# Mutating a minibinder against the ribonuclease VapC

The target is the ribonuclease VapC from an Omnitrophica bacterium: MIVLDTHVLIWLALIPGNLSKTASARISEESLAISAIAFLEIGHLLRKGRLKISATLTEFVNSLIETYEIEVIPLTPEIVEISIALLPEVNADPADRIIAASAIYLNAPLVTKDKNLRKAKIVSTVW

The starting design is a 63-residue minibinder: MIQLVIFVNTRDKEVQEKLNKLAEEAKKNGVSEDDVKKQAQKVLEEIEKKKGKKYKLIFAYIF

Predicted structure:
């Protein structure tokens, strides 16, 4: 199992050429998971006009989950506790910390291009 | 930068590559967005006949 960050999910769906060769290979070999907080992040991209789609947010997200057989990770008290414990070492916004905490909770690598997360030794990353 | 991209609800690389190629060639040749969408739907309908499957198509723009 591997956990995707929000941008990796968007790239997988829309611009697979933005994925590294390593990330692309692991995504094709592993079961995929996504934090439910990623759906909020996609919603913000749509609201800000950074992404436009010919579908509703619900339709797009459900299509991604079905197509890639993605396991959706809920926001749980355990994941929240881990995300808080990452401070101050990982001083990212709350959504990024929750995504990293979800990967830690599952003992699974996080597919991310984020340089700060890739440098942090508290979460295993793939890029 | 504004780029029209196409999502199709399949992991079939042949289907995805065919639609991506259509979008890239249309951009290169200056085909209007409306015509690209019409062409993509036509190509998808042909693929559906050959594969015996129905697909969902979502157009996206990334800024």
């Amino acid at each position: 199992m591997i956990v995707l960050d929000t941008h990796v999910l968007i790239w997988l769906a829309l611009i697979p050429g933005n994925l590294s060769k390593t990330a692309s290979a692991r995504i094709s070999e592993e079961s995929l998971a996504i934090s439910a907080i990623a759906f909020l992040e996609i919603g913000h991209l749509l609201r800000k006009g950074r992404l436009k789609i010919s579908a509703t947010l619900t339709e797009f997200v459900n299509s991604l989950i079905e197509t890639y057989e993605i396991e959706v990770i809920p926001l749980t008290p355990e994941i929240v506790e881990i995300s808080i414990a990452l401070l101050p070492e990982v001083n990212a916004d709350p959504a990024d910390r929750i995504i990293a905490a979800s990967a830690i909770y599952l003992n699974a690598p996080l597919v991310t291009k984020d340089k700060n997360l890739r440098k942090a030794k508290i979460v295993s990353t793939v890029w | 930068m504004i780029q029209l991209v196409i999502f199709v609800n399949t992991r079939d690389k042949e289907v995805q590559e065919k639609l991506n190629k259509l979008a890239e060639e249309a951009k290169k040749n200056g085909v209007s967005e409306d015509d690209v969408k019409k062409q993509a739907q036509k190509v998808l309908e042909e693929i559906e006949k050959k594969k015996g499957k129905k697909y969902k198509l979502i157009f996206a723009y990334i800024f």

The site has two parts. The target's helices supply a largely hydrophobic surface, including Ala13, Leu14, Phe60, Leu64, Thr67 and Tyr68. Beside it, Arg50 to Ser54 form an extended segment with exposed backbone. The binder's second strand pairs with this segment through Phe59, Tyr61 and Phe63, while its first strand and the following loop face the helices.

All structures and outcomes here come from a structural model, so they are plausible predictions that no experiment has checked. Each variant is compared with the baseline, the best design up to that point.

## V36I/A60V

The binder's Val36, in its second helix, makes no lasting target contact. Ala60, on the second strand, touches the target's Leu14.

The pair is predicted to be beneficial and becomes the baseline. Val60 reaches the target's Ile53 as well as Leu14, and the binder's Ile62 picks up Leu51, although Phe7 loses Ser63. Valine suits a strand and plausibly fills this hydrophobic space better than alanine. Ile36 stays off the interface, but its contribution cannot be separated here.

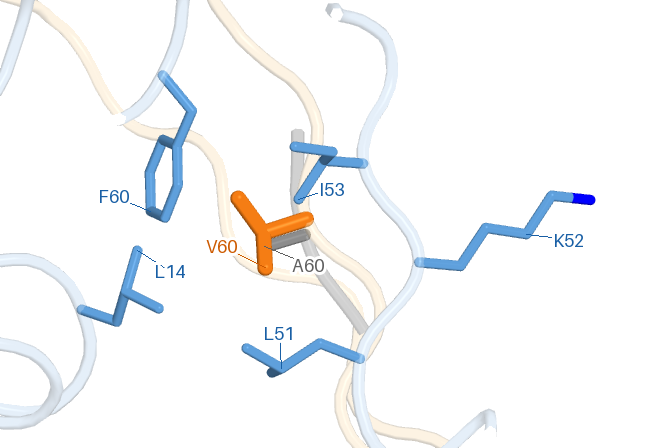
A60V beside the target's Leu14, Leu51 and Ile53, with the old side chain gray, the new one orange and target residues blue. Throughout, dashed lines are the polar contacts of just the one model drawn; the text follows the consensus of the predictions, so the two can differ.

## R11K/V15I

Arg11, in a binder loop, rests against the target's Thr67 and Tyr68. Val15, in the first helix, has no steady partner on the target.

The predicted effect is neutral, so the baseline stands. Lys11 keeps both contacts and adds a salt bridge to the target's Glu69, while Ile15 remains off the interface. An exposed ion pair may earn little because water already solvates both charges.

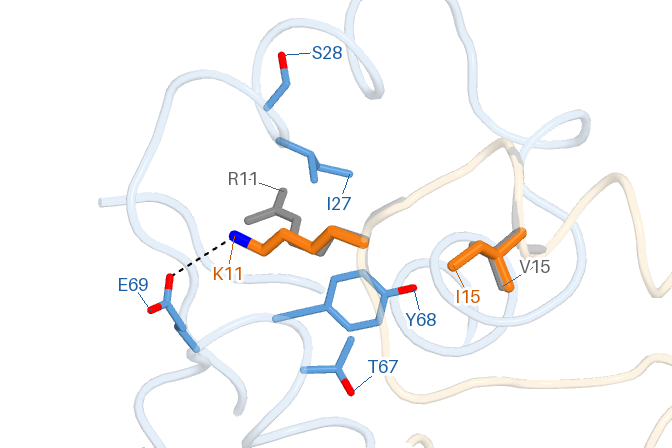
R11K/V15I, with the target's Thr67, Tyr68 and Glu69.

## R11H/I62R

Arg11 changes again, now with Ile62, a second-strand residue that meets the target's Leu14, Ile15 and Leu51.

This variant is far less likely to bind, by the model. His11 retains its neighbors and hydrogen-bonds to the backbone of Thr67, whereas Arg62 loses Leu14. Placing a charge among hydrophobic side chains is the likelier cost, though neither mutation is tested alone.

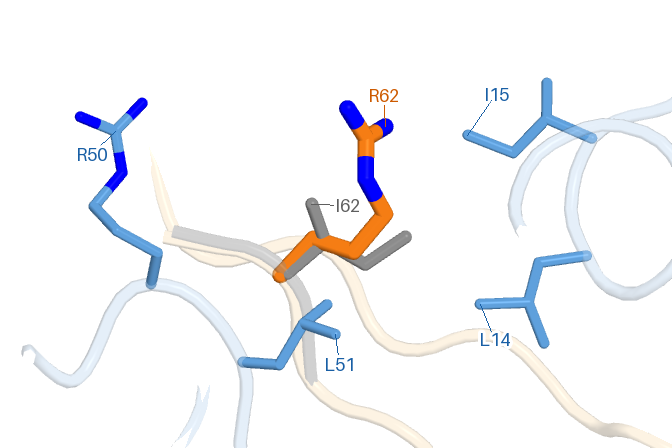
I62R near the target's Leu14, Ile15 and Leu51.

## F7Y/R11K

Phe7, on the binder's first strand, lies against the target's Ala13 and Leu64. Arg11 borders Thr67 and Tyr68.

The variant scores level with the baseline and is not kept. Tyr7 adds contacts with Leu14, Phe60 and Ser63, and hydrogen-bonds to Ser63 and Thr67. Lys11 trades Thr67 for Glu69, and the binder's Gln16 bonds to the backbone of Ala13. More contacts need not improve a prediction.

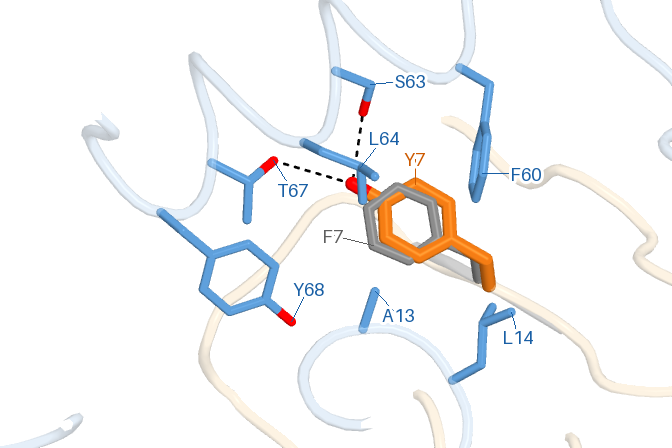
F7Y among the target's Ala13, Leu14, Phe60, Ser63, Leu64 and Thr67.

## F7I

Here isoleucine replaces the binder's Phe7, the ring touching the target's Ala13 and Leu64.

The result is a large predicted loss. Ile7 gives up both partners and touches only the target's Phe60. Hydrophobicity alone seems insufficient: a shorter, branched side chain probably cannot reach across this space as a ring does.

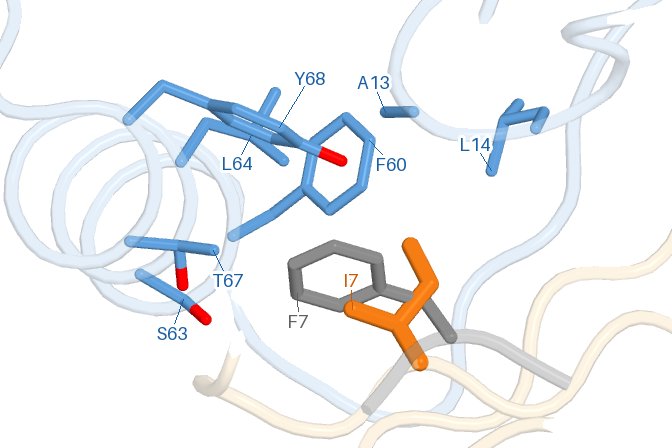
F7I with the target's Ala13, Phe60 and Leu64.

## R11W/F63Q

Arg11 adjoins the target's Thr67 and Tyr68. Phe63, the binder's terminal residue, leans on the target's Arg50 and shares a backbone hydrogen bond with it.

Together the mutations are predicted to be strongly deleterious. The model finds no reliable placement for the binder, so contacts cannot explain the result. Bulk at position 11, polarity at 63, or both could be responsible.

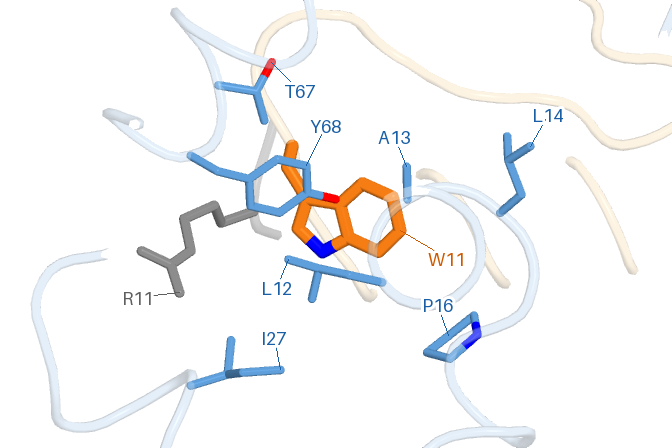
R11W, laid onto the baseline's pose, near the target's Ile27, Thr67 and Tyr68.

## V60N/F63L

The binder's Val60 sits against the target's Leu14 and Ile53, and Phe63 against Arg50.

This variant scores far below the baseline, and its position on the target is uncertain. Asparagine favors strands less than valine and would bring a polar amide to a hydrophobic spot. That is a reasonable suspicion, but Leu63 may share the blame.

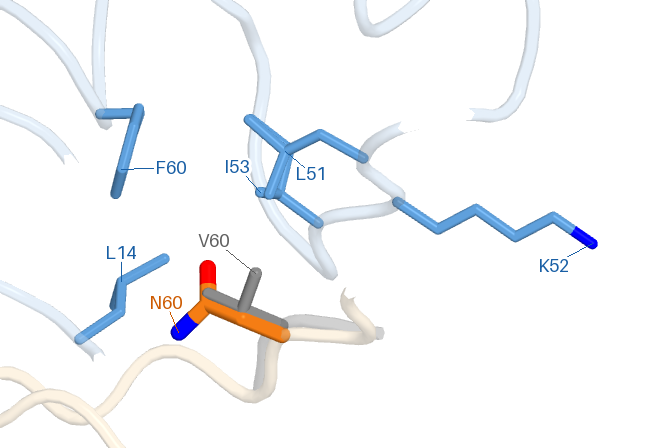
V60N with the target's Leu14, Leu51 and Ile53.

## F7Y

This mutation, by itself, adds a hydroxyl to the binder ring that touches the target's Ala13 and Leu64.

It is predicted to be neutral. Tyr7 again makes broader contact and hydrogen-bonds to Ser63 and Thr67, now including the backbone of Ser63. Those bonds may only repay the cost of stripping water from the hydroxyl. The baseline keeps phenylalanine.

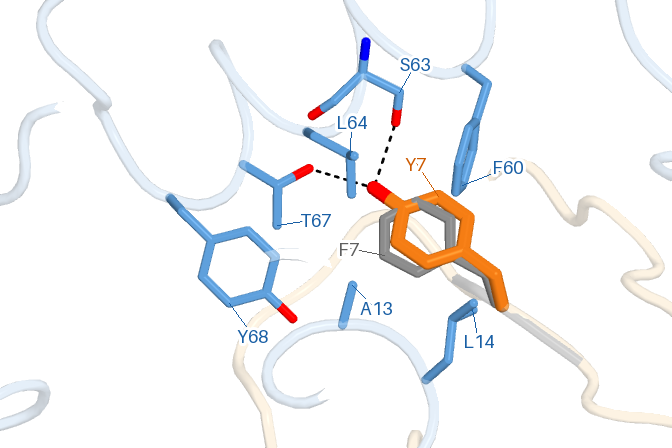
F7Y near the target's Ser63, Leu64 and Thr67.

## F63M

Methionine replaces the binder's terminal Phe63, the partner of the target's Arg50.

There is no appreciable predicted change, and the baseline stays. Met63 preserves the backbone hydrogen bond and touches Gly49 as well as Arg50, while the binder's Phe7 regains Ser63. A flexible nonpolar chain apparently serves as well as a ring here.

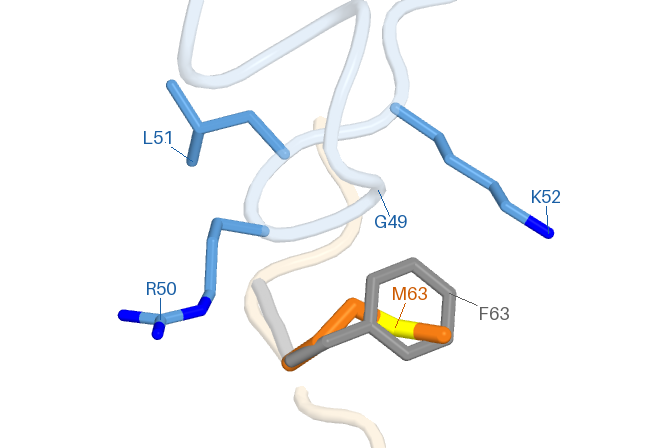
F63M beside the target's Gly49 and Arg50.

## V5Q/F63S

Val5, on the binder's first strand, touches the target's Leu14, while Phe63 lies along Arg50.

The variant is a poorer predicted binder. Gln5 contacts Leu14 and Ile15. Ser63 of the binder keeps the backbone bond and adds one to Gly49, but no longer nestles against Arg50. The target's Leu51 shifts from the binder's Ile62 to Val60. Both mutations remove nonpolar character, and either could account for the decline.

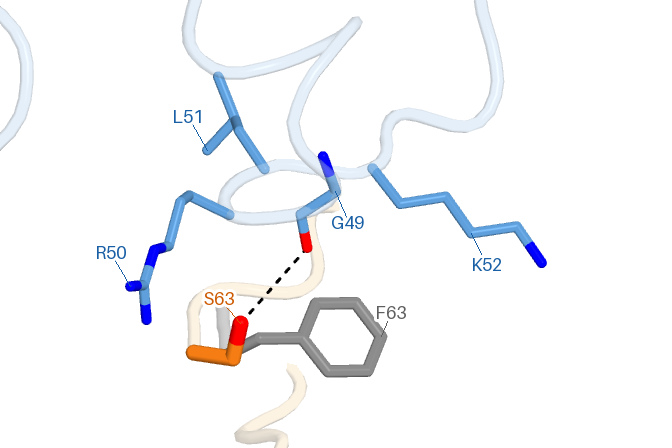
F63S beside the target's Gly49, Arg50 and Leu51.

## R11K/V60A

Arg11 neighbors the target's Thr67 and Tyr68, and Val60 spans Leu14 and Ile53.

This combination is a predicted loss. Lys11 again pairs with Glu69, but Ala60 cannot reach Ile53, and the binder's Ile62 loses Leu51. Since lysine appeared in two neutral variants, the missing valine is the probable cause, which also supports its role in the first gain.

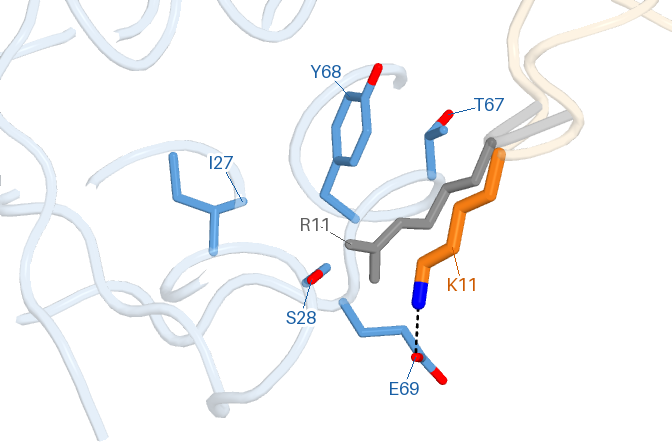
R11K with the target's Thr67, Tyr68 and Glu69.

## L19F

Leu19 belongs to the binder's first helix and has no persistent contact with the target.

The mutation is predicted to be beneficial, and it joins V36I/A60V in the baseline. Phe19 makes no steady target contact either, so the interface does not explain the gain. The ring might improve the binder's internal packing, but that is conjecture.

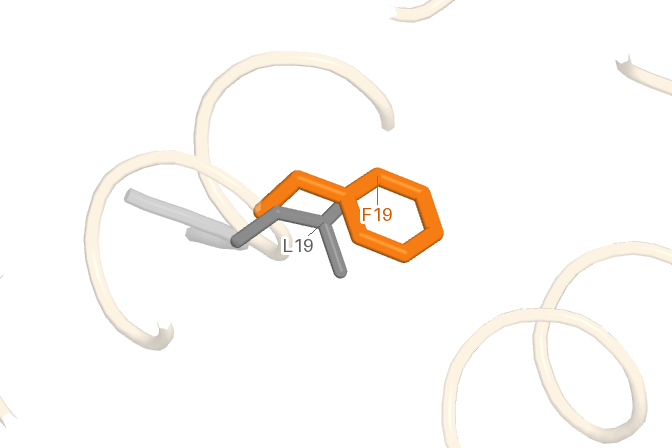
L19F, with no target residue close enough to draw.

## A26L

Ala26 also sits in the binder's first helix, away from the target.

The variant scores about the same as the baseline and is set aside. Leu26 remains out of contact. Elsewhere, the binder's Glu33 forms a salt bridge with the target's Lys52, while Ile62 slips off Leu14 and Phe63 loosens against Arg50. These shifts may offset one another.

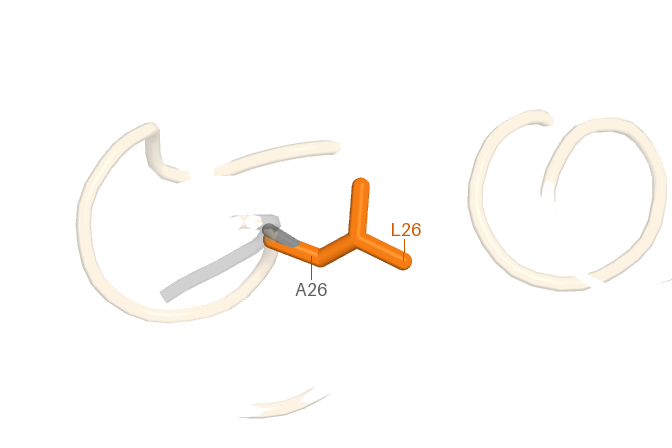
A26L, with no target residue in range.

## N9W/I58N

Asn9, in a binder loop, only grazes the target's Thr67. Ile58, on the second strand, fits against Ala55 and Phe60.

By the model, this variant is much less likely to bind. Trp9 meets the target's Ser63 and the binder's Phe7 gains Tyr68, but Asn58 merely brushes Ser54, Ala55 and Phe60. Losing a hydrophobic contact next to the strand pairing is a plausible cause, although tryptophan may also contribute.

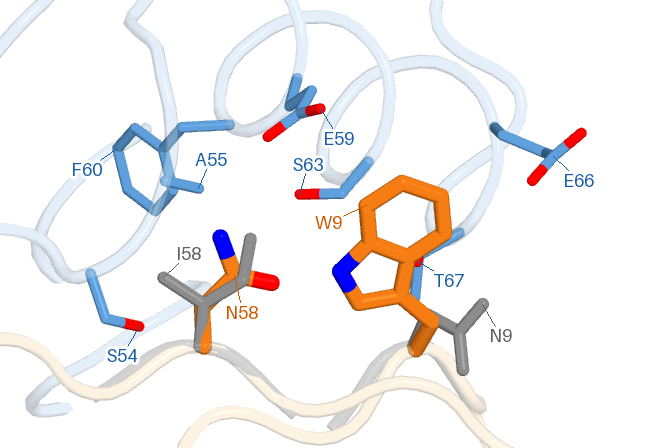
N9W/I58N with the target's Ala55, Phe60, Ser63 and Thr67.

## R11K

The binder's Arg11, beside the target's Thr67 and Tyr68, now becomes lysine with no accompanying mutation.

The predicted effect is neutral, and arginine stays. Lys11 holds Tyr68 and bridges to Glu69, but both it and the binder's Phe7 lose Thr67. The two long, positive side chains appear interchangeable.

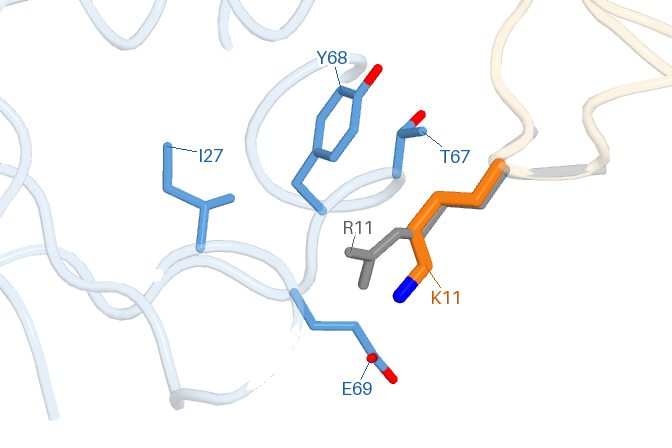
R11K near the target's Thr67, Tyr68 and Glu69.

## K50E

This mutation reverses the charge of Lys50, a residue of the binder's second helix with no steady target contact.

The variant is an equally good predicted binder, leaving the baseline unchanged. Glu50 is likewise off the interface, where its charge probably matters little.

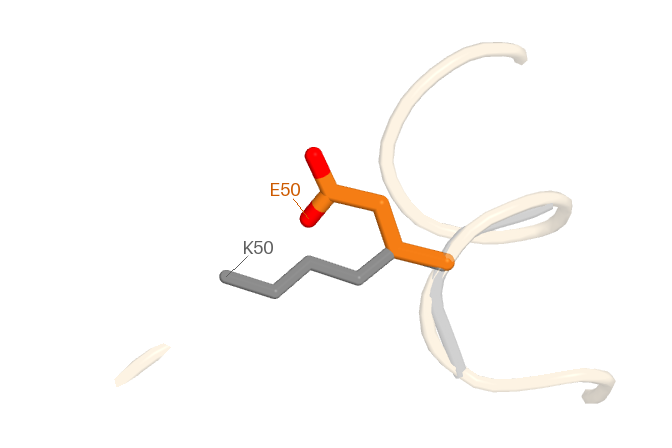
K50E, with no target residue nearby.

## K18E

Lys18, in the binder's first helix, has no regular partner on the target.

This reversal brings neither a predicted gain nor a loss, and is not retained. Glu18 also stays clear of the target, and both residues are comfortable in helices.

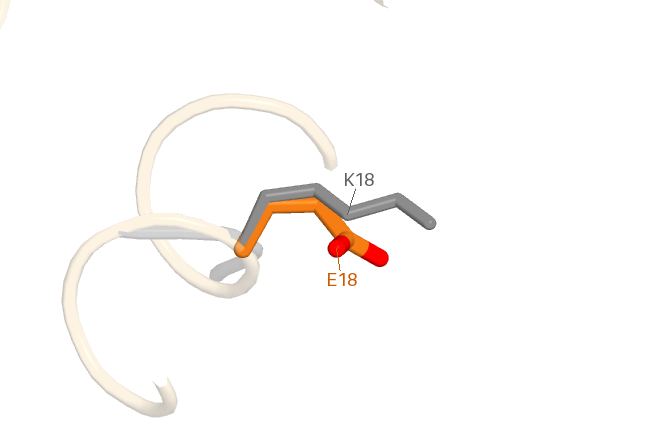
K18E, too far from the target for any of its residues to appear.

## Q3E/R11Y

Gln3, on the binder's first strand, makes glancing contact with the target's Ile15. Arg11 lies against Thr67 and Tyr68.

The pair is predicted to be deleterious. Glu3 loses its slight contact, and Tyr11 keeps only Tyr68. Lysine can lose Thr67 without penalty, so that loss alone is a weak explanation. The rigid ring, the more negative overall charge, or both may be at fault.

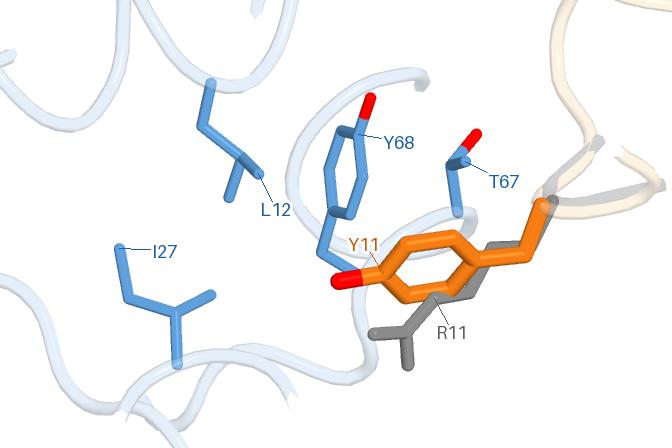
R11Y near the target's Ile27, Thr67 and Tyr68.

## The resulting design

The best design carries L19F/V36I/A60V and scores far above the start, with a confidently predicted interface.

Its sequence is: MIQLVIFVNTRDKEVQEKFNKLAEEAKKNGVSEDDIKKQAQKVLEEIEKKKGKKYKLIFVYIF

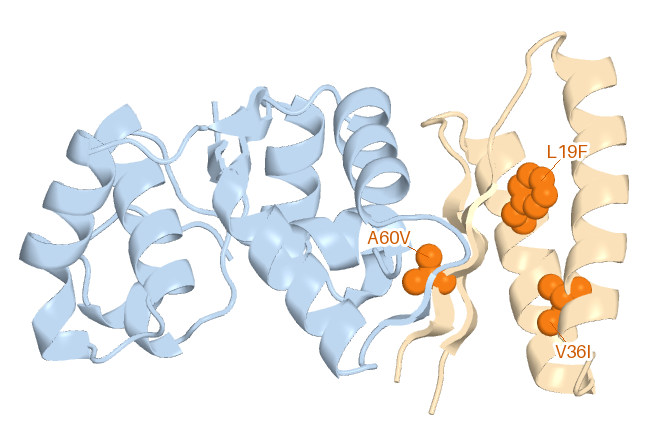
The final complex, with the target pale blue, the binder pale orange and side chains that differ from the start as orange spheres.

## What this target wants from a binder

The predictions favor a strand that pairs, through binder positions 59, 61 and 63, with the backbone of the target's Ser54, Lys52 and Arg50. The intervening side chains are best kept hydrophobic: Ile58 against Ala55 and Phe60, Val60 against Leu14 and Ile53, and Ile62 against Leu14, Ile15 and Leu51. The binder's Val5 also covers Leu14.

Binder position 7 favors an aromatic ring, either phenylalanine or tyrosine. Position 11 accepts arginine or lysine, and position 63 phenylalanine or methionine. Away from the interface, Phe19 is favored, while the charge reversals at 18 and 50 make little difference.

The clearest thing to avoid is isoleucine at 7, followed by alanine at 60. Polar or charged residues at 5, 58, 60, 62 and 63, and rings at 9 and 11, appear only in poorer predicted binders, though always alongside another mutation. Extra hydrogen bonds and salt bridges bring no predicted gain on their own; the model seems to favor well-fitted nonpolar side chains beside the paired strands.